Side-chain replacements in a nanobody against an MD-2-related lipid-recognition protein

The target was the MD-2-related lipid-recognition domain-containing protein of Polypedilum vanderplanki.

Target sequence: MSRWHLIFELFFLNLVFAKKAIFFYQKPQLNFDKNFLNISCDFSIYENGTKENPIEVLPEINAVFFKDVNIFTGSFSVTDVNSGQILIEQQFNICSWTKKSIFGYFLRPIIDLIENSSNFKIQCPFKKDKLMKIKQFDLKRFPFANFLPANKKRAVKITFNQGQKREEIICLVFYYMKVEINE

Starting nanobody, numbered sequentially rather than by an antibody scheme: QVQLQESGGGLVQTGGSLRLSCKASGRTFSSYTFAWSRQAPGKQREFVASISPVDDSPYYSGSVKGRFTVSRDNAKETVYLQMNDLKPEDSAVYYCAAAGTFFLLVSNELYSYWGRGTQVTVSS

Predicted structure:
Amino acid sequence: MSRWHLIFELFFLNLVFAKKAIFFYQKPQLNFDKNFLNISCDFSIYENGTKENPIEVLPEINAVFFKDVNIFTGSFSVTDVNSGQILIEQQFNICSWTKKSIFGYFLRPIIDLIENSSNFKIQCPFKKDKLMKIKQFDLKRFPFANFLPANKKRAVKITFNQGQKREEIICLVFYYMKVEINE
Amino acid sequence: QVQLQESGGGLVQTGGSLRLSCKASGRTFSSYTFAWSRQAPGKQREFVASISPVDDSPYYSGSVKGRFTVSRDNAKETVYLQMNDLKPEDSAVYYCAAAGTFFLLVSNELYSYWGRGTQVTVSS
């Protein structure tokens, strides 16, 4: 508990403060390797998101691997849409999230958020033929959205790869904007 | 507050090597992401490399990838930039930067703390 309070204190500077609306301003794009897995999600709700009528939740995602995933890695990037400038570029190893790695330790609050919204634990190996469900949750719960400056259109690209050669099997792109609300 | 001091700059011939150091003080080193950027006369500051506290993961700009290596030593609270196969185009003032986040930041405007810089000059 004491180690987690320090992590939460560092996180609070990014999560708690100024009133903000964070919303998806256009439909996400999802590509995946249909020979390796199936994913279903409903992106149609994002087609009319605006500042005035925001769509602020991630969609429910259901996925099934057709093969065991023993090595599961990925990348995460955030780009300023207008300039094309990359702001964040992060690699990750999902299998180390449940280990005593520094990456898993810093991300434990986010891992807990995802696991509490899902029917599975983030733990390798991921077994074939198991339904993995992630329920909707609020975009405001992600630390990168709160860290970056408001009033800019951002694109977030997340890739997932399997195996030692890091074969890409999932590519998700979503589009958000943070605006600050004056009171 | 974080204070940053670069050292290790100097004059080197094309094809040579140089190692820059950035000593950090004032705040917890191990929770910060660090970067190196450089600025040649008359040009905008160019992002060079960054390193996150998470697994010491690095990022490199295309112009230096394969030639430069960023690293960190938590015990010495120091970030390093090993520069190999130096070219005249690498001549610049090199700046160390820091941000209080574990995200690997790859854009200069996201860094809150900057050092005073160290000059690197690569002769033909």
């Amino acid at each position: 508990m004491s180690r987690w309070h320090l992590i939460f204190e560092l996180f609070f500077l990014n999560l708690v403060f100024a009133k903000k609306a964070i919303f998806f301003y256009q439909k996400p794009q999802l590509n995946f390797d249909k020979n390796f897995l199936n994913i279903s999600c409903d992106f149609s709700i994002y087609e009319n998101g605006t500042k005035e009528n925001p769509i602020e939740v991630l969609p429910e995602i259901n996925a099934v691997f057709f093969k065991d995933v023993n090595i599961f890695t990925g990348s995460f990037s955030v780009t300023d849409v207008n300039s094309g400038q990359i702001l964040i570029e992060q690699q990750f190893n999902i299998c180390s999230w449940t280990k005593k790695s520094i990456f898993g330790y810093f991300l434990r609050p986010i891992i807990d958020l995802i696991e509490n919204s899902s029917n599975f634990k983030i733990q390798c190996p991921f077994k074939k033929d198991k339904l993995m469900k992630i329920k909707q949750f609020d975009l405001k719960r992600f630390p990168f959205a709160n860290f970056l400056p408001a009033n800019k259109k951002r694109a977030v690209k997340i890739t997932f790869n399997q195996g030692q050669k890091r074969e890409e099997i999932i590519c998700l792109v979503f589009y958000y904007m943070k605006v600050e609300i004056n009171e | 507050q974080v204070q940053l001091q670069e050292s290790g700059g100097g004059l080197v011939q094309t094809g040579g090597s140089l190692r820059l150091s950035c000593k950090a003080s004032g705040r917890t080193f191990s929770s910060y992401t660090f970067a190196w950027s450089r600025q040649a006369p008359g040009k905008q500051r160019e992002f060079v490399a960054s390193i996150s506290p998470v697994d010491d993961s690095p990022y490199y700009s295309g112009s230096v990838k394969g030639r430069f290596t960023v690293s960190r030593d938590n015990a010495k609270e120091t970030v390093y930039l090993q520069m190999n196969d130096l070219k005249p185009e690498d001549s610049a003032v090199y700046y160390c930067a820091a941000a209080g986040t574990f995200f690997l930041l790859v854009s200069n405007e996201l860094y809150s703390y900057w050092g005073r810089g160290t000059q690197v000059t690569v002769s033909s």

All structures and binding outcomes described here were predicted by a model, not measured.

Carrying P53A and V54L, the nanobody was probably a far weaker binder than the starting design. In its CDR2 loop, P53 had grazed target I102 and V54 had rested against target F103. The variant could not be placed reliably on the target, so its contacts offered no explanation. The starting sequence remained the working design.

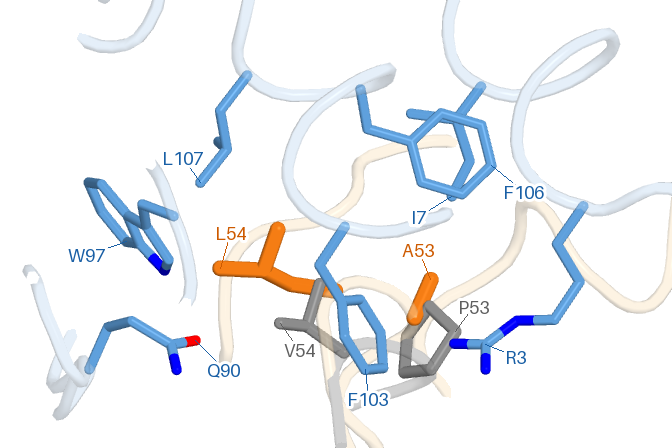
V54L and P53A near target Q90, F103, F106 and L107, with old side chains in gray, new ones in orange and target residues in blue. In every panel, a dashed line is a polar contact in that particular model; only those that persist from model to model count as bonds in the text.

Once S30W, V54L and T101F were made, the predicted interaction was strengthened. In CDR1, W30 reached target M1, where serine had lacked a steady partner. Binder L54 kept target F103 and added Q90, F106 and L107. In CDR3, F101 covered target P143, F144 and F147, whereas threonine had met only F147. Binder F103 meanwhile left target I88, P143 and F144 for Q90. The larger side chains plausibly buried more nonpolar surface, though their separate shares were unknown. All three entered the working design.

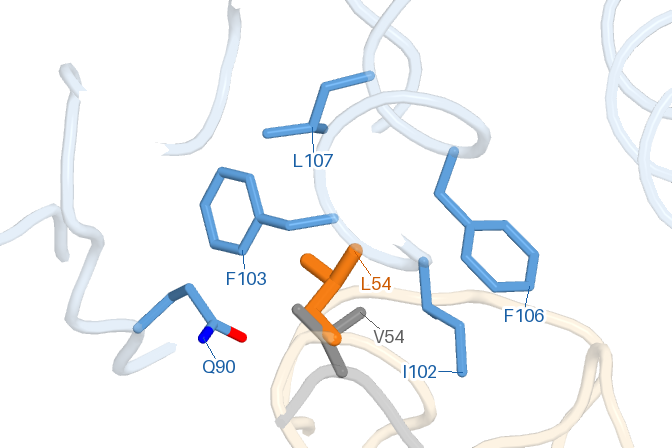
V54L among target Q90, I102, F103, F106 and L107.

In the S31R and P53A variant, modelled recognition improved over the working design. In CDR1, S31 had only brushed target F106, while the longer arginine lay against target Y105 and hydrogen-bonded to it. Binder A53 touched target F106 as proline had, and binder F103 regained target I88. Both replacements were kept. The working design now held both changes from the first step, suggesting that their effect depended on the surrounding residues.

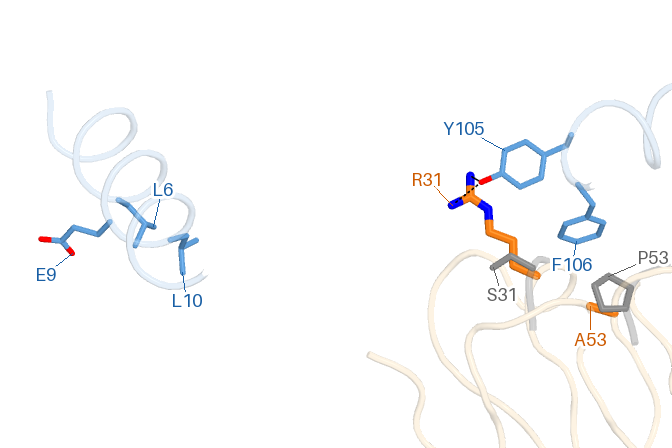
S31R and P53A with target L6, E9, L10, Y105 and F106.

F102I and L104F likely made the nanobody a much looser binder than the working design. In CDR3, F102 had lain against target F106 and P143, while the backbone of L104 had hydrogen-bonded to target E89 and Q90. No dependable complex emerged afterward. Losing one ring beside the target's helices, or adding another beside its strand, may have spoiled the fit. Neither was retained.

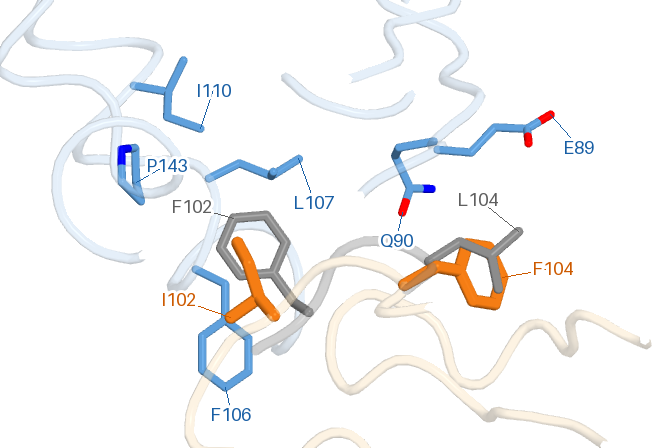
F102I and L104F with target E89, Q90, F106 and P143.

For A99L, F102V and L104I, the model expected binding to fall sharply. Binder A99, also in CDR3, had barely reached target F147, and the other two positions had held the contacts just described. The variant's placement was uncertain. Valine perhaps covered too little of the surface that the binder's F102 ring had occupied, but the other replacements could equally have been responsible. The working design stood.

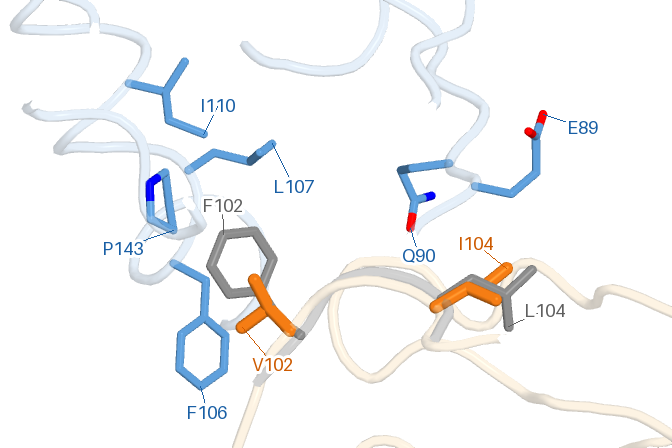
F102V and L104I with target E89, Q90, F106 and P143.

With A53P and Y59I in CDR2, the nanobody was probably a weaker binder than the working design. Proline still met target F106, and I59 settled against target E89, which tyrosine had only skimmed. Binder F101 gained target I88, but binder R31 lost its hydrogen bond to target Y105. The rigid proline may have shifted the neighboring loop. The pair was dropped.

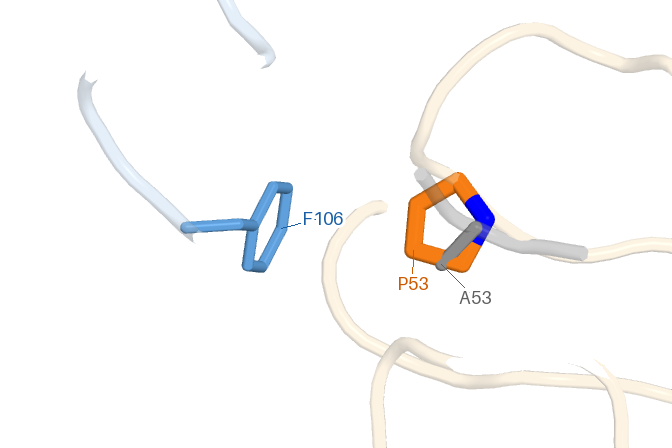
A53P beside target F106.

Once P58T and F103L were introduced, the computed interaction grew stronger. Binder position 58, in CDR2, had no lasting target contact before or after. In CDR3, L103 touched target F76, I88 and Q90, just as phenylalanine had, so the contacts did not explain the gain. Leucine might have fitted that site more comfortably, or threonine might have relaxed CDR2. Both were carried forward.

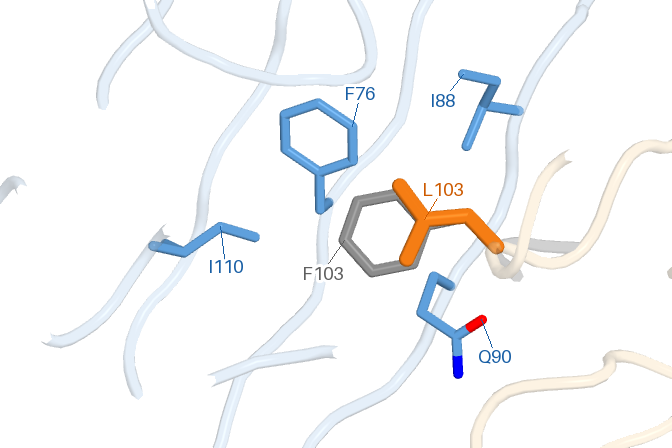
F103L among target F76, I88, Q90 and I110.

In the F101T and S107A variant, predicted recognition was far poorer than in the working design. Threonine kept target F147 but gave up P143 and F144. Further along CDR3, A107 still touched target L87 but lacked the hydroxyl that had hydrogen-bonded to target Q85. Binder L103 also lost target Q90, although binder V106 gained I88. Both the missing ring and the missing bond could have mattered, and the variant was discarded.

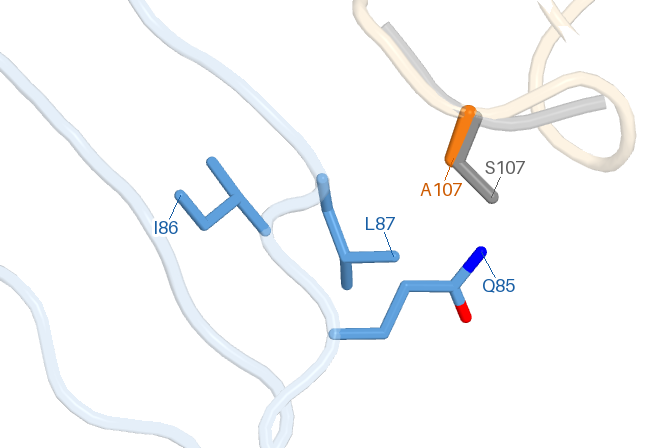
S107A beside target Q85, I86 and L87.

A53V and L105D likely loosened binding greatly. Binder A53 had rested on target F106, and L105 in CDR3 had nestled against target I88 and F147. The model found no convincing arrangement for the variant. Burying a charged aspartate between nonpolar side chains is usually costly, which made it a reasonable suspect, although valine was not tested alone. Neither was adopted.

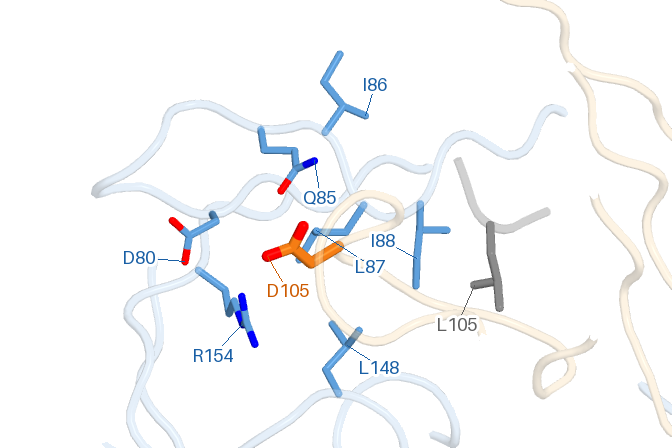
L105D, overlaid on the working design's pose, near target L87, I88, L148 and R154.

For Y59F, F101H and E109T, binding was expected to drop steeply. Binder Y59 had leaned on target E89, F101 had covered target P143, F144 and F147, and E109 in CDR3 had grazed target Q85 and L87. No trustworthy new contacts could be read. Histidine, though aromatic, is smaller and more polar than phenylalanine and may have suited that nonpolar patch poorly. The working design was unchanged.

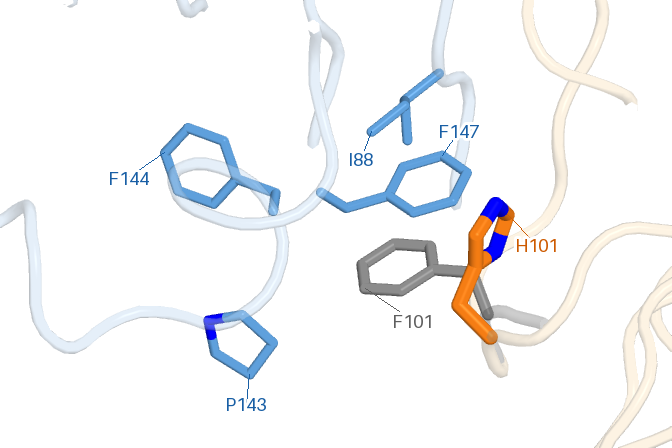
F101H, superimposed on the working design's pose, with target I88, P143, F144 and F147.

Carrying A53G and F101T, the nanobody probably bound far more weakly than the working design. Glycine lost the contact with target F106, and threonine again reached only target F147. Binder V106 gained target I88, but binder W30, F102 and L103 parted from target Y105, I110 and F76, respectively. A second large setback involving F101T, with a different companion, pointed toward the value of the ring. Both were set aside.

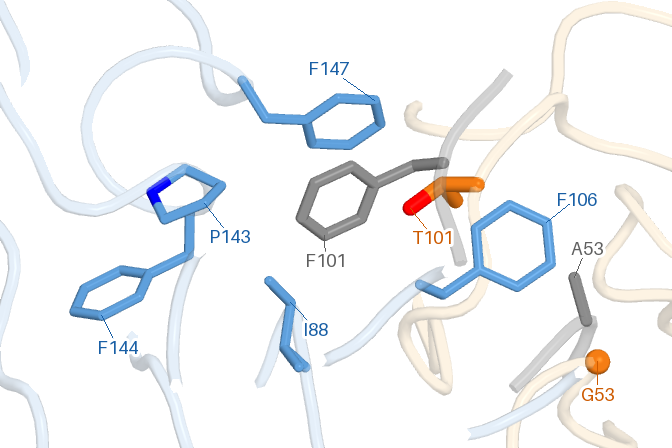
A53G and F101T with target F106, P143, F144 and F147.

Once F101N and S107I were made, the modelled interaction was severely undermined. Asparagine put a small polar amide where the ring had covered target P143, F144 and F147, and the isoleucine side chain could not supply serine's hydrogen bond to target Q85. With no reliable complex to inspect, these remained inferences from chemistry. Neither replacement was kept.

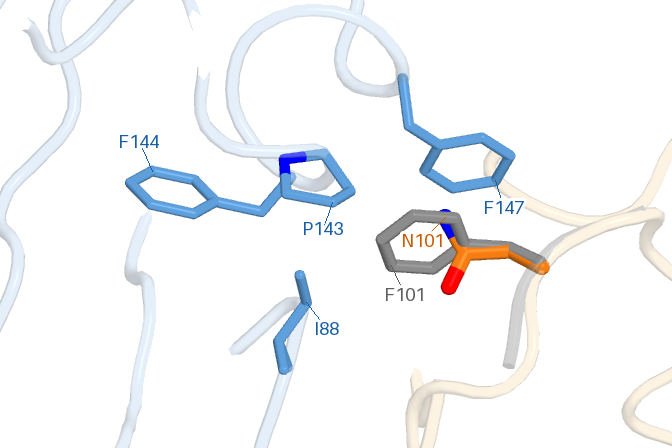
F101N, laid over the working design's pose, with target I88, P143, F144 and F147.

In the G100S, L103I and L105I variant, computed recognition was poorer than in the working design. Within CDR3, S100 lost glycine's faint touch on target F147, I103 kept target F76, I88 and Q90, and I105 held target F147 but lost I88. Elsewhere, binder Y59 left target E89, F102 traded target I110 for L107, and L54 gained target F103. Binder E109 also formed a salt bridge with target R154. Isoleucine branches closer to the backbone than leucine and may have fitted less well despite these new contacts. The working design stayed.

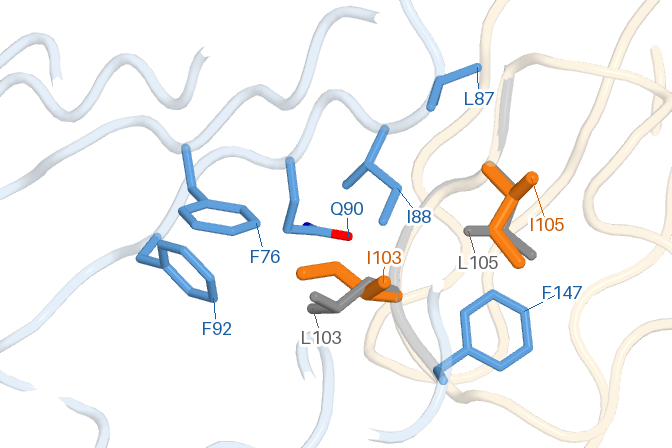
L103I and L105I with target F76, I88, Q90 and F147.

W30N, F102W and L110D likely made the nanobody a far looser binder. Binder W30 had lain against target Y105 and F106, F102 against target F106, I110 and P143, and L110, in CDR3, against target L87, F147 and L148. The variant could not be positioned with confidence. Two hydrophobic side chains had become polar or charged and a third had grown bulkier, and any of these could have disturbed the packing. None was retained.

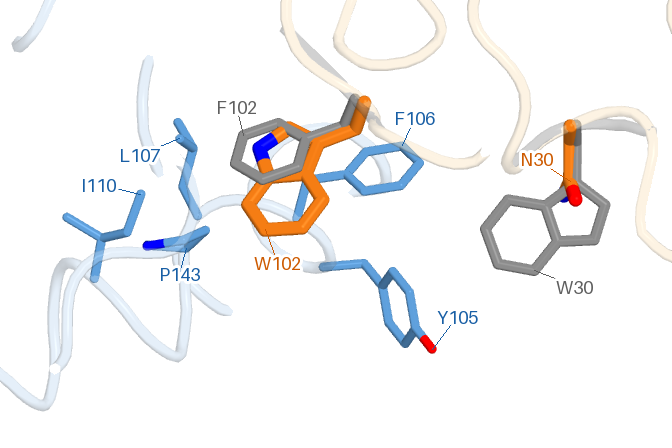
W30N and F102W, overlaid on the working design's pose, with target Y105, F106, I110 and P143.

For F101L, L105W and L110E, the model expected a large fall in binding. All three original side chains had converged on target F147, and no credible complex was obtained without them. Shrinking one, enlarging another and charging the third plausibly broke up this hydrophobic cluster. The variant was rejected.

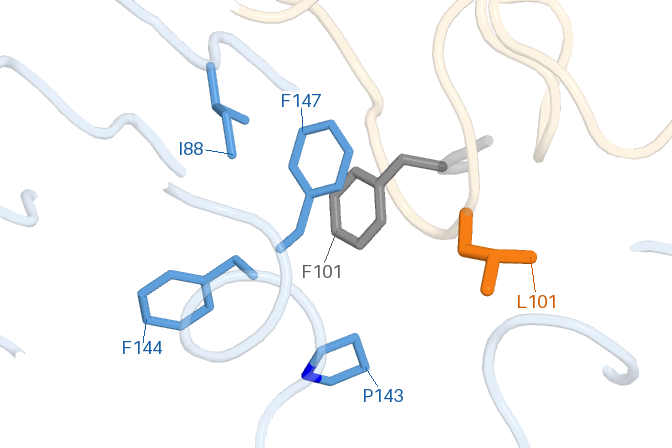
F101L, superimposed on the working design's pose, with target I88, P143, F144 and F147.

Carrying R31D and A53P, the nanobody was probably a weaker binder than the working design. Aspartate lost arginine's hydrogen bond to target Y105 and merely brushed target F106, while proline kept its own contact with F106. The earlier step containing A53P had lost the same bond, so the decline could not be assigned to aspartate alone. Neither was carried forward.

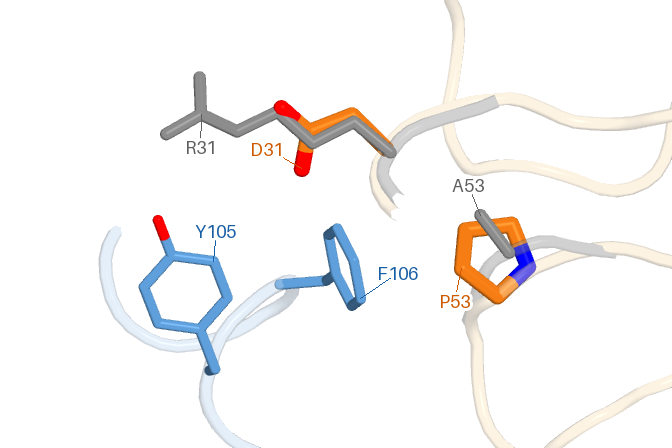
R31D and A53P beside target Y105 and F106.

The best design overall combined S30W, S31R, P53A, V54L, P58T, T101F and F103L. It was predicted to bind far better than the starting nanobody, and its interface was modelled with confidence.

Final sequence: QVQLQESGGGLVQTGGSLRLSCKASGRTFWRYTFAWSRQAPGKQREFVASISALDDSTYYSGSVKGRFTVSRDNAKETVYLQMNDLKPEDSAVYYCAAAGFFLLLVSNELYSYWGRGTQVTVSS

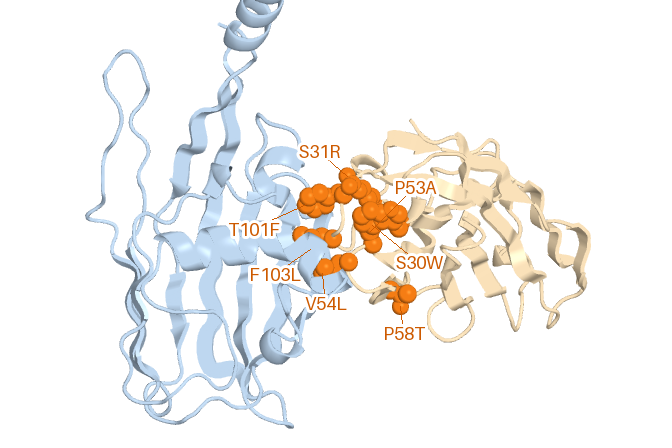
The whole final complex, with the target in pale blue, the binder in pale orange and side chains that differ from the start as orange spheres.

The predictions favored a hydrophobic CDR3 spanning the target's strand and helices. Binder F101, L105 and L110 gathered around target F147, F102 met target F106, I110 and P143, and L103 sat against target F76, I88 and Q90. Binder L104 and V106 paired backbone to backbone with target E89 and L87, and the small hydroxyl side chain of S107 bonded to target Q85.

Around target Y105 and F106, the favored binder had a large aromatic residue at 30, a long hydrogen-bond donor at 31, a compact alanine at 53 and leucine at 54.

The predictions argued against smaller or more polar residues at binder position 101, acidic residues at 31, 105 or 110, replacing F102 or L104, removing the hydroxyl at 107, and restoring proline at 53. Because every step changed several residues, these preferences described combinations more securely than any single replacement.